# Tuning a minibinder against a pentapeptide repeat protein

The starting design is an 83-residue helical minibinder that rests its second and third helices, and the loop between them, against loops of a pentapeptide repeat-containing protein from Pseudomonadota. Every structure and every change in binding described here is a prediction, not a measurement.

Target sequence: MTQHTIEPLTGRDVDRNVMQALIEQAAGTPLSFQDCDFQNADFSRLDLRGFQFIACAIADASFQGANLADSQWLRCRGGQASFASADASDAVFQNCDLNNANWRRARLASARFQGCKLTGSDFDGIAYLGWSLEECLLVGALLRGVSFRKSDIVQLDFSDADLSGSDFRDTVFQGGSLRNATLKNVRFEGADLREVDLSGIDLTAAARLAGATISKTQAAALLAELRISVV

Starting design: DDDREFRAMLEWFFEWVRRGGGDELRRYLEIPRRFDRRGRWDVRSDIRDFLYYLFRRRLGGDPDKDVFDAFFEVVFEVVLLLL

On helix 2, the binder's Tyr28 hydrogen-bonds to target Thr119 and lies against target Leu137 and Val139. In the following loop, Phe35 also meets that leucine, while Asp36 joins Asp46 of helix 3 in pairing with target Lys117. Further along helix 3, Arg48 and Tyr52 hydrogen-bond to target Gln80, and Asp49 to target Asn99. From helix 4, Lys65 reaches target Asp60.

All mutations are in the binder. Each trial starts from the best design so far, the working design, and is compared with it.

1. Q: What happens with lysine in place of Arg56 and valine in place of Leu80?

A: The variant ranks better and becomes the working design. On helix 3, Arg56 lay against target Asn100 and Gly120 and hydrogen-bonded to the backbone of both; lysine keeps only the bond to Gly120. Binder position 80, on helix 4, makes no lasting contact either way, and Asp36 loses its salt bridge to target Lys117. The contacts do not explain the gain.

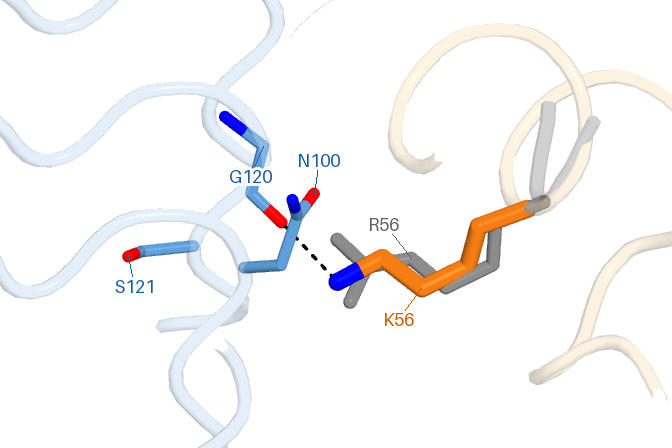
Lysine in place of Arg56 near target Asn100, Gly120 and Ser121, with the old side chain gray, the new one orange and target residues blue. These views use one predicted model apiece and draw its polar contacts as dashes; some don't hold up in repeat predictions, and the text doesn't count them.

2. Q: How does the design fare with glutamate in place of Arg57 and arginine in place of Lys65?

A: It scores far below the working design, and no reliable bound structure emerges. Arg57, on helix 3, had donated a hydrogen bond to the backbone of target Asp160, and Lys65 had touched target Asp60. Glutamate cannot donate that bond and may be repelled by the aspartate, though either mutation could be responsible.

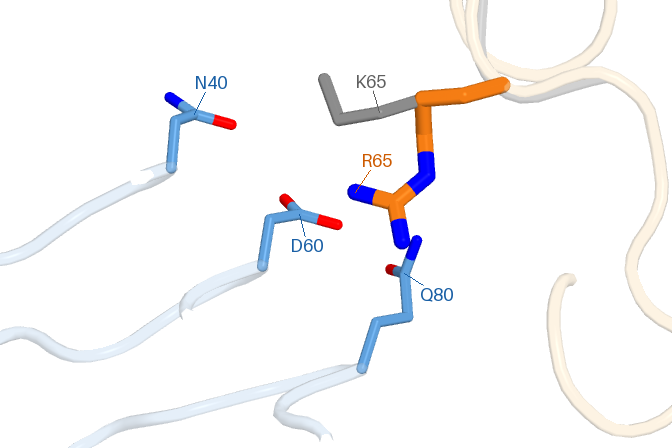
Arginine in place of Lys65, overlaid on the earlier pose, with target Asn40, Asp60 and Gln80.

3. Q: What about isoleucine in place of Phe35, glutamate in place of Asp42 and arginine in place of Lys65?

A: Predicted binding is greatly reduced. Phe35 had covered target Glu135, Cys136 and Leu137, while the smaller isoleucine reaches only the leucine. Loop position 42 grazes target Arg77 before and after, and Arg65 adds a salt bridge to target Asp60. The lost packing may outweigh that bridge, but no mutation is tested alone.

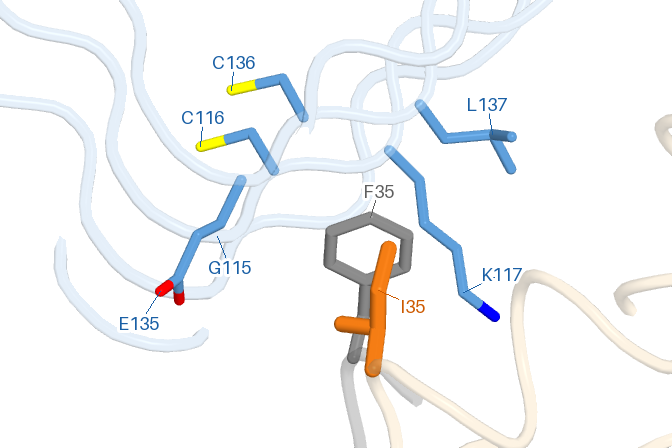
Isoleucine in place of Phe35, with target Lys117, Glu135, Cys136 and Leu137.

4. Q: And isoleucine in place of Phe35, alanine in place of Tyr53 and methionine in place of Leu54?

A: This variant is a better predicted binder, and all three mutations carry forward. Ile35 now settles against target Gly115, Cys116 and Lys117, so its placement seems to depend on its companions. On helix 3, alanine gives up most of Tyr53's packing against target Thr119, Gly120 and Gly140, and Met54 reaches target Asp160 where leucine made no lasting contact.

The binder's Pro32 leaves target Leu137, but Phe50 gains target Val139, and Arg57 meets target Asp162 and hydrogen-bonds to Thr182. Removing the bulky tyrosine may let helix 3 seat differently.

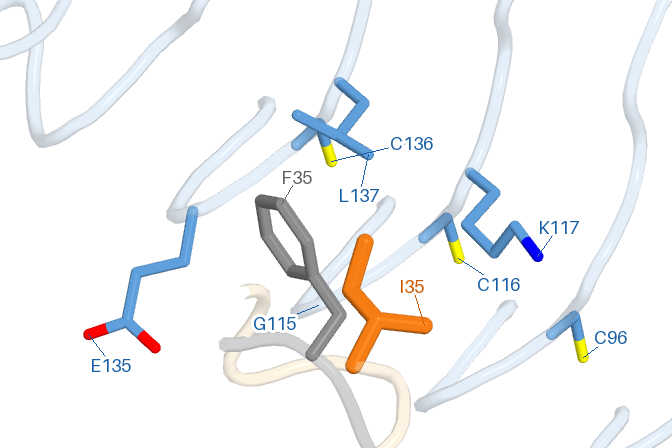
Isoleucine in place of Phe35, with target Gly115, Cys116, Lys117, Glu135 and Leu137.

5. Q: What follows from arginine in place of Ile31, glycine in place of Asp49 and glutamate in place of Leu81?

A: The variant ranks worse. On helix 2, Arg31 forms a salt bridge with target Asp157, which isoleucine only brushed, while position 81 on helix 4 stays off the interface. Gly49 keeps a backbone hydrogen bond with target Asn100 but loses the bond and packing at target Asn99. Met54, Arg57 and Lys65 also shed contacts. The missing aspartate side chain, and glycine's tendency to loosen helices, are plausible causes.

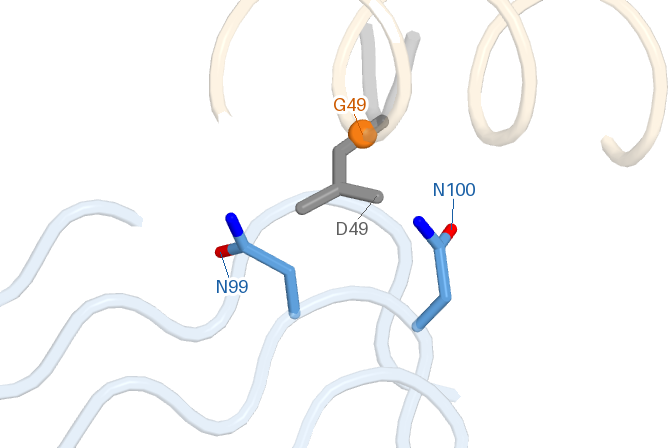
Glycine in place of Asp49, with target Asn99 and Asn100.

6. Q: What do glutamate in place of Ala8 and arginine in place of Ile31 do?

A: The result is far inferior by the score, and the model cannot place the binder with confidence. Ala8, on helix 1, had no regular target contact, and Ile31 only skimmed target Asp157. Those contacts explain little; the new charges might instead disturb the binder's own fold.

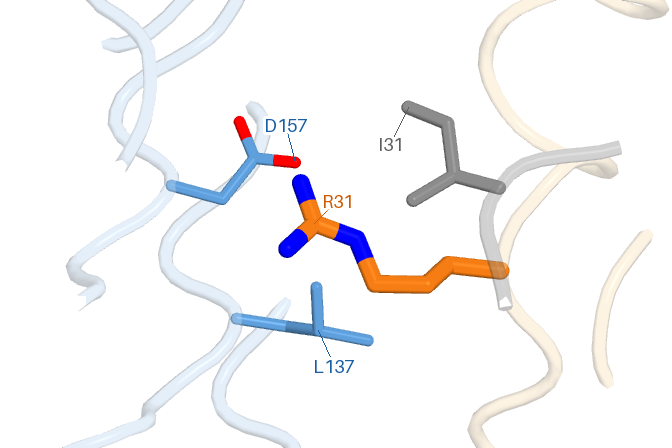
Arginine in place of Ile31, overlaid on the earlier pose, with target Leu137 and Asp157.

7. Q: How do phenylalanine in place of Tyr28, proline in place of Tyr52 and leucine in place of Lys65 perform?

A: They rank far worse, with no dependable pose. The mutations remove the groups that hydrogen-bonded to target Thr119 and Gln80 and paired with target Asp60, respectively. Proline also lacks the backbone NH that a helix relies on, so it may distort helix 3.

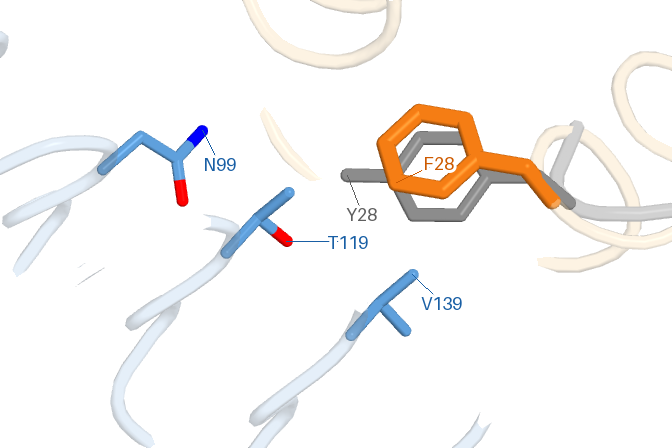
Phenylalanine in place of Tyr28, overlaid on the earlier pose, with target Asn99, Thr119 and Val139.

8. Q: What comes of glycine in place of Tyr28, glutamate in place of Asp46 and glutamine in place of Lys56?

A: This is a much poorer predicted binder, and its position on the target is uncertain. Glycine removes the whole ring that lay on target Thr119 and Val139, probably a costly loss. The other mutations lengthen the partner of target Lys117 and neutralize the side chain that bonded to target Gly120, so they may contribute too.

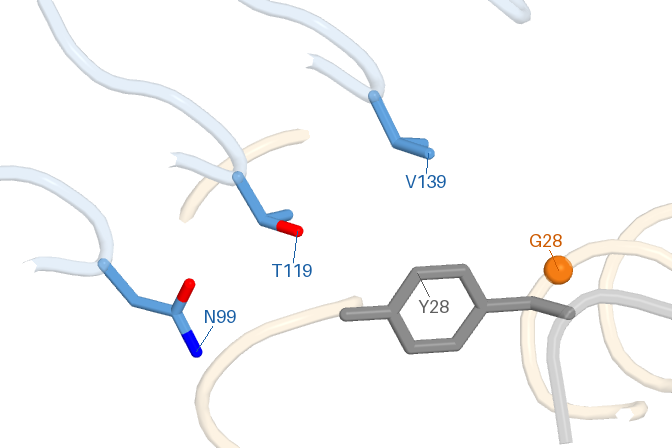
Glycine in place of Tyr28, overlaid on the earlier pose, with target Asn99, Thr119 and Val139.

9. Q: Where do phenylalanine in place of Tyr28, lysine in place of Arg38 and arginine in place of Lys65 leave the design?

A: It scores below the working design. Phe28 still rests on target Thr119 and Val139 but has no hydroxyl for the hydrogen bond. In the loop, Lys38 loses the contact Arg38 made with the like-charged target Arg75. Arg65 keeps the bridge to target Asp60 and adds a hydrogen bond to target Gln80, which apparently does not make up for the losses.

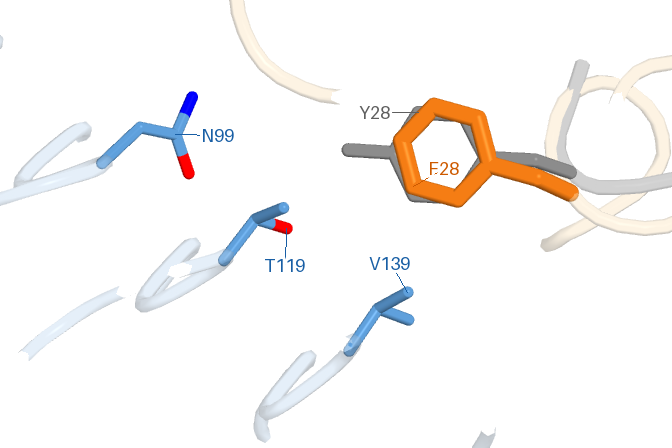
Phenylalanine in place of Tyr28, with target Asn99, Thr119 and Val139.

10. Q: What is the effect of glutamate in place of Arg27, glycine in place of Asp49 and arginine in place of Asp62?

A: Predicted binding is sharply reduced. On helix 2, Arg27 lay against target Arg179. Glutamate might seem a natural partner there, yet it makes no lasting contact. Gly49 again lets go of target Asn99, and Arg62, in a loop, only grazes target Gln80. Lys56 gains a hydrogen bond to target Asn100, but Ile35 slips off target Gly115 and Cys116. The result fits a role for Asp49 without isolating it.

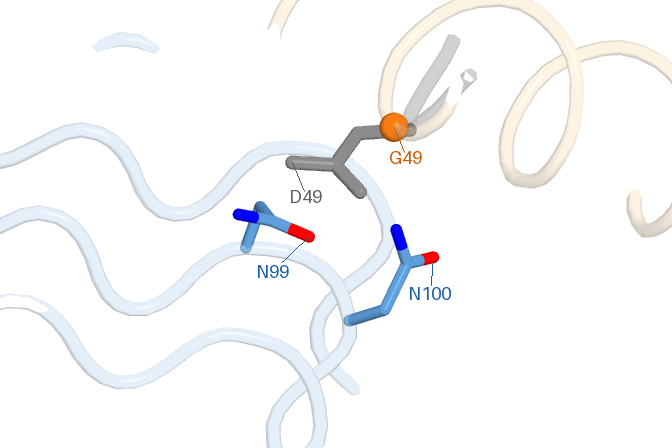
Glycine in place of Asp49, with target Asn99 and Asn100.

11. Q: How about aspartate in place of Arg34 and arginine in place of Lys65?

A: The pair ranks far worse. Arg34, in the loop, had formed a salt bridge with target Glu135; aspartate loses it and only skims target Asp97 and Lys117. Neighboring Ile35 comes away from target Cys116 and Lys117. Arg65 bridges to target Asp60 and hydrogen-bonds to Gln80, though it no longer packs there. The charge reversal may have unseated the loop.

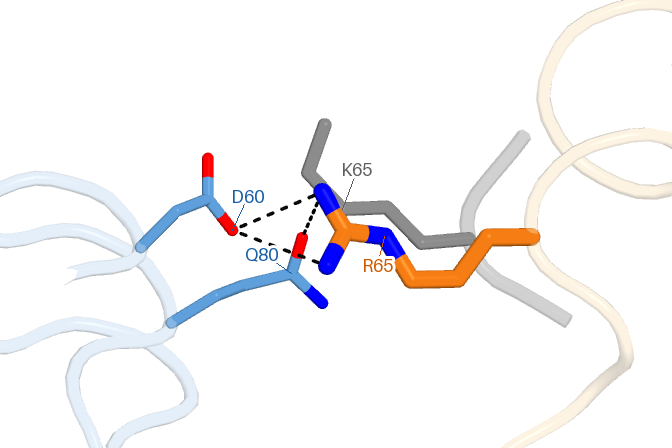
Arginine in place of Lys65, with target Asp60 and Gln80.

12. Q: What happens with methionine in place of Tyr28 and glutamate in place of Arg38?

A: The variant scores far below the working design. Glu38 turns a like-charge encounter with target Arg75 into a salt bridge, and Lys65 gains a hydrogen bond to target Gln80. However, Met28 makes no lasting contact, and Ile35, Arg48 and Met54 all lose interactions. A flexible chain seems a poor substitute for the ring on target Thr119 and Val139.

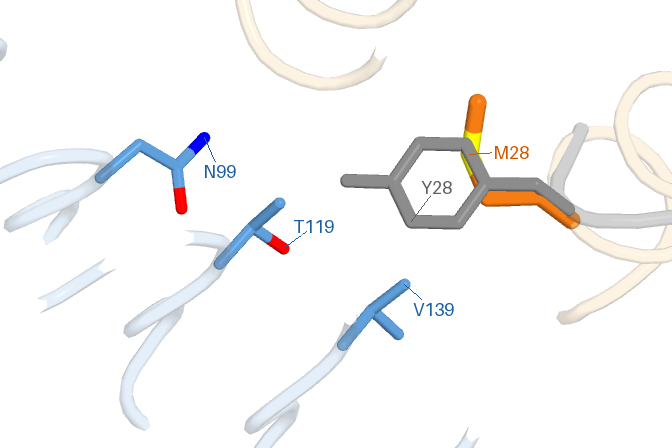
Methionine in place of Tyr28, with target Asn99, Thr119 and Val139.

13. Q: How does the design respond to lysine in place of Arg48, arginine in place of Tyr52 and glutamate in place of Lys65?

A: It is far inferior by the score, and no trustworthy complex is found. All three original residues touched target Gln80, with Tyr52 also lying on target Asn100. Glu65 would put an acid where lysine paired with target Asp60. Altering this whole cluster probably removes an anchor.

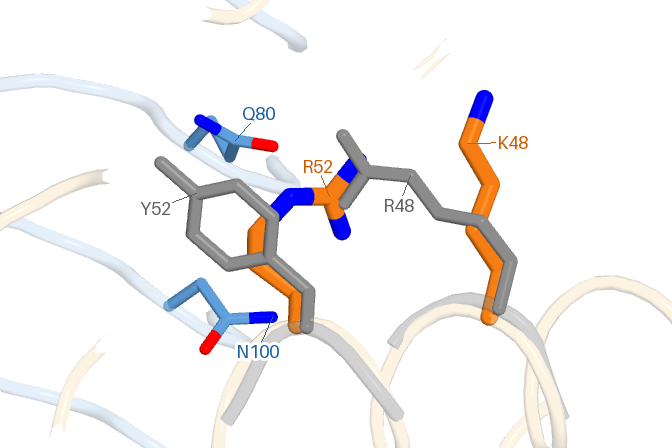
Arginine in place of Tyr52 and lysine in place of Arg48, overlaid on the earlier pose, with target Gln80 and Asn100.

14. Q: What about phenylalanine in place of Tyr28 and leucine in place of Arg48?

A: The variant is a far poorer predicted binder, with no convincing placement. Neither new side chain can supply the old hydrogen bonds, to target Thr119 and Gln80 respectively. Since Phe28 allows a pose in trial 9, losing Arg48 may be the added burden.

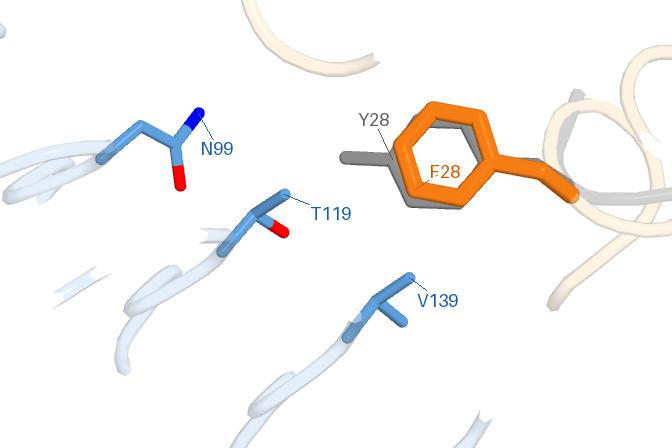
Phenylalanine in place of Tyr28, with target Asn99, Thr119 and Val139.

15. Q: And phenylalanine in place of Tyr28 with leucine in place of Tyr52?

A: This ranks worse. Phe28 stays against target Thr119 and Val139, and Leu52 against target Gln80 and Asn100, but the hydrogen bonds of both tyrosines are gone. Lys56 picks up a bond to target Asn100. With the packing retained, the drop suggests that at least one of the hydroxyls matters.

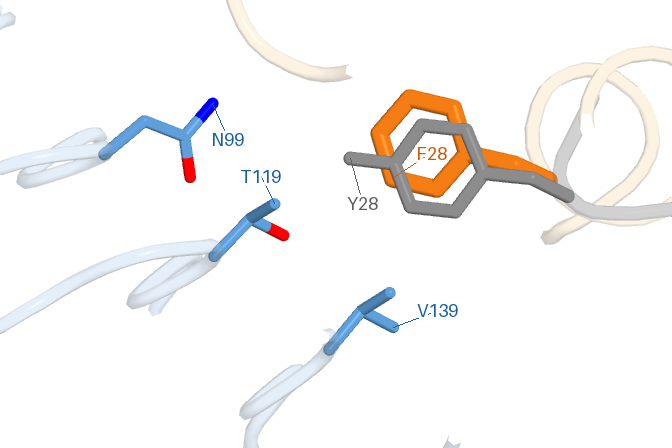
Phenylalanine in place of Tyr28, with target Asn99, Thr119 and Val139.

16. Q: What follows from serine in place of Asp36, glutamate in place of Arg40 and tyrosine in place of Phe50?

A: Predicted binding is improved, and this becomes the working design. Ser36 gives up the salt bridge to target Lys117, which Asp36 had regained. Loop position 40 stays off the target, and Tyr50 lies on target Val139 just as phenylalanine did. The binder's Arg38 no longer crowds target Arg75, which may ease repulsion, but the contacts offer no clear explanation.

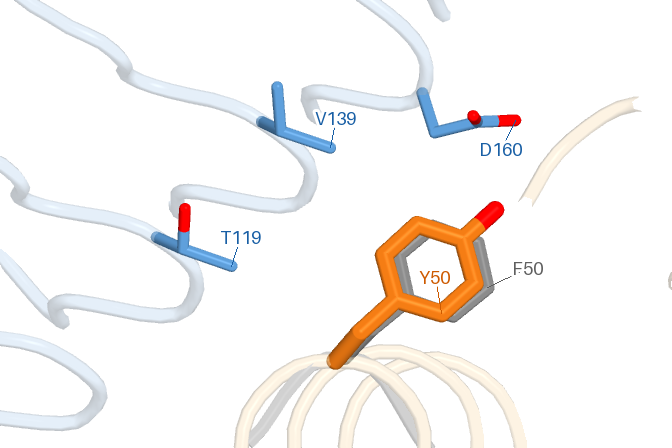
Tyrosine in place of Phe50, with target Thr119, Val139 and Asp160.

17. Q: How do glutamate in place of Ser36, asparagine in place of Asp49 and glutamine in place of Asp62 fare?

A: They score below the working design. Glu36 restores a bridge to target Lys117, and Ile31 gains contact with target Leu137. Asn49 removes the like-charge pairing with target Asp97 but loses the hydrogen bond to target Asn99. Gln62 forfeits the salt bridge that Asp62 now makes with target Arg104. The two aspartates together appear to be worth more than the gains.

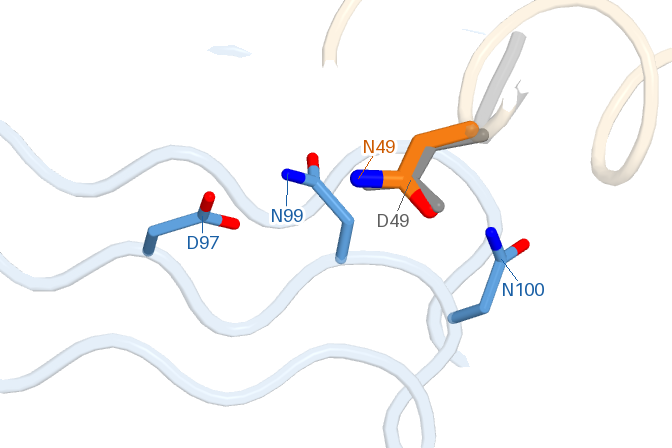
Asparagine in place of Asp49, with target Asp97, Asn99 and Asn100.

The best design overall comes from trial 16. It carries Ile35, Ser36, Glu40, Tyr50, Ala53, Met54, Lys56 and Val80, ranks far better than the start, and has a confidently predicted interface.

Final design: DDDREFRAMLEWFFEWVRRGGGDELRRYLEIPRRISRRGEWDVRSDIRDYLYAMFKRRLGGDPDKDVFDAFFEVVFEVVVLLL

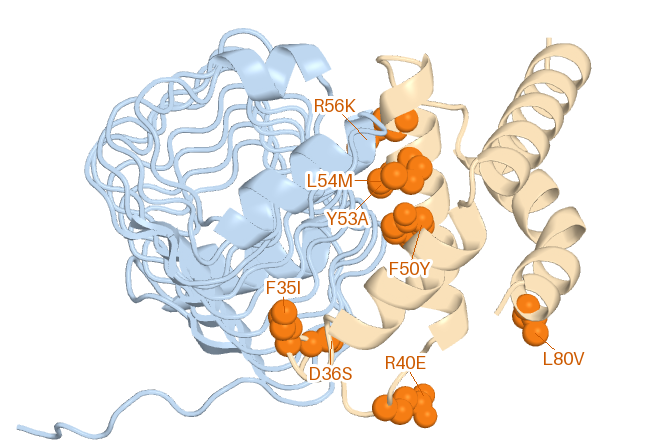
The whole final complex, with the target pale blue, the binder pale orange and the side chains that differ from the start as orange spheres.

So what does this target want? Mutations always came in groups, so each preference is an inference. The predictions favor side chains that both pack and hydrogen-bond: binder Tyr28 on target Thr119 and Val139, Tyr52 on target Gln80 and Asn100, and Asp49 on target Asn99. They also favor Arg48 as a donor to target Gln80 and Arg57 beside target Asp160, Asp162 and Thr182. Charge pairs in the final model join binder Asp46 to target Lys117, Asp62 to target Arg104, and Lys65 to target Asp60.

For shape, the favored combination is a branched hydrophobic residue at binder position 35, an aromatic ring at 50, a small side chain at 53 and methionine at 54. Position 36 does not appear to need an acid.

The predictions argue against stripping the tyrosine hydroxyls, putting glycine or proline into the contacting helices, and reversing the charge at binder positions 27, 34, 57 or 65. Every variant with arginine at 31 or 65 also ranks worse, even where it forms a salt bridge. Here a new charge pair seems a poor trade for established packing and hydrogen bonds.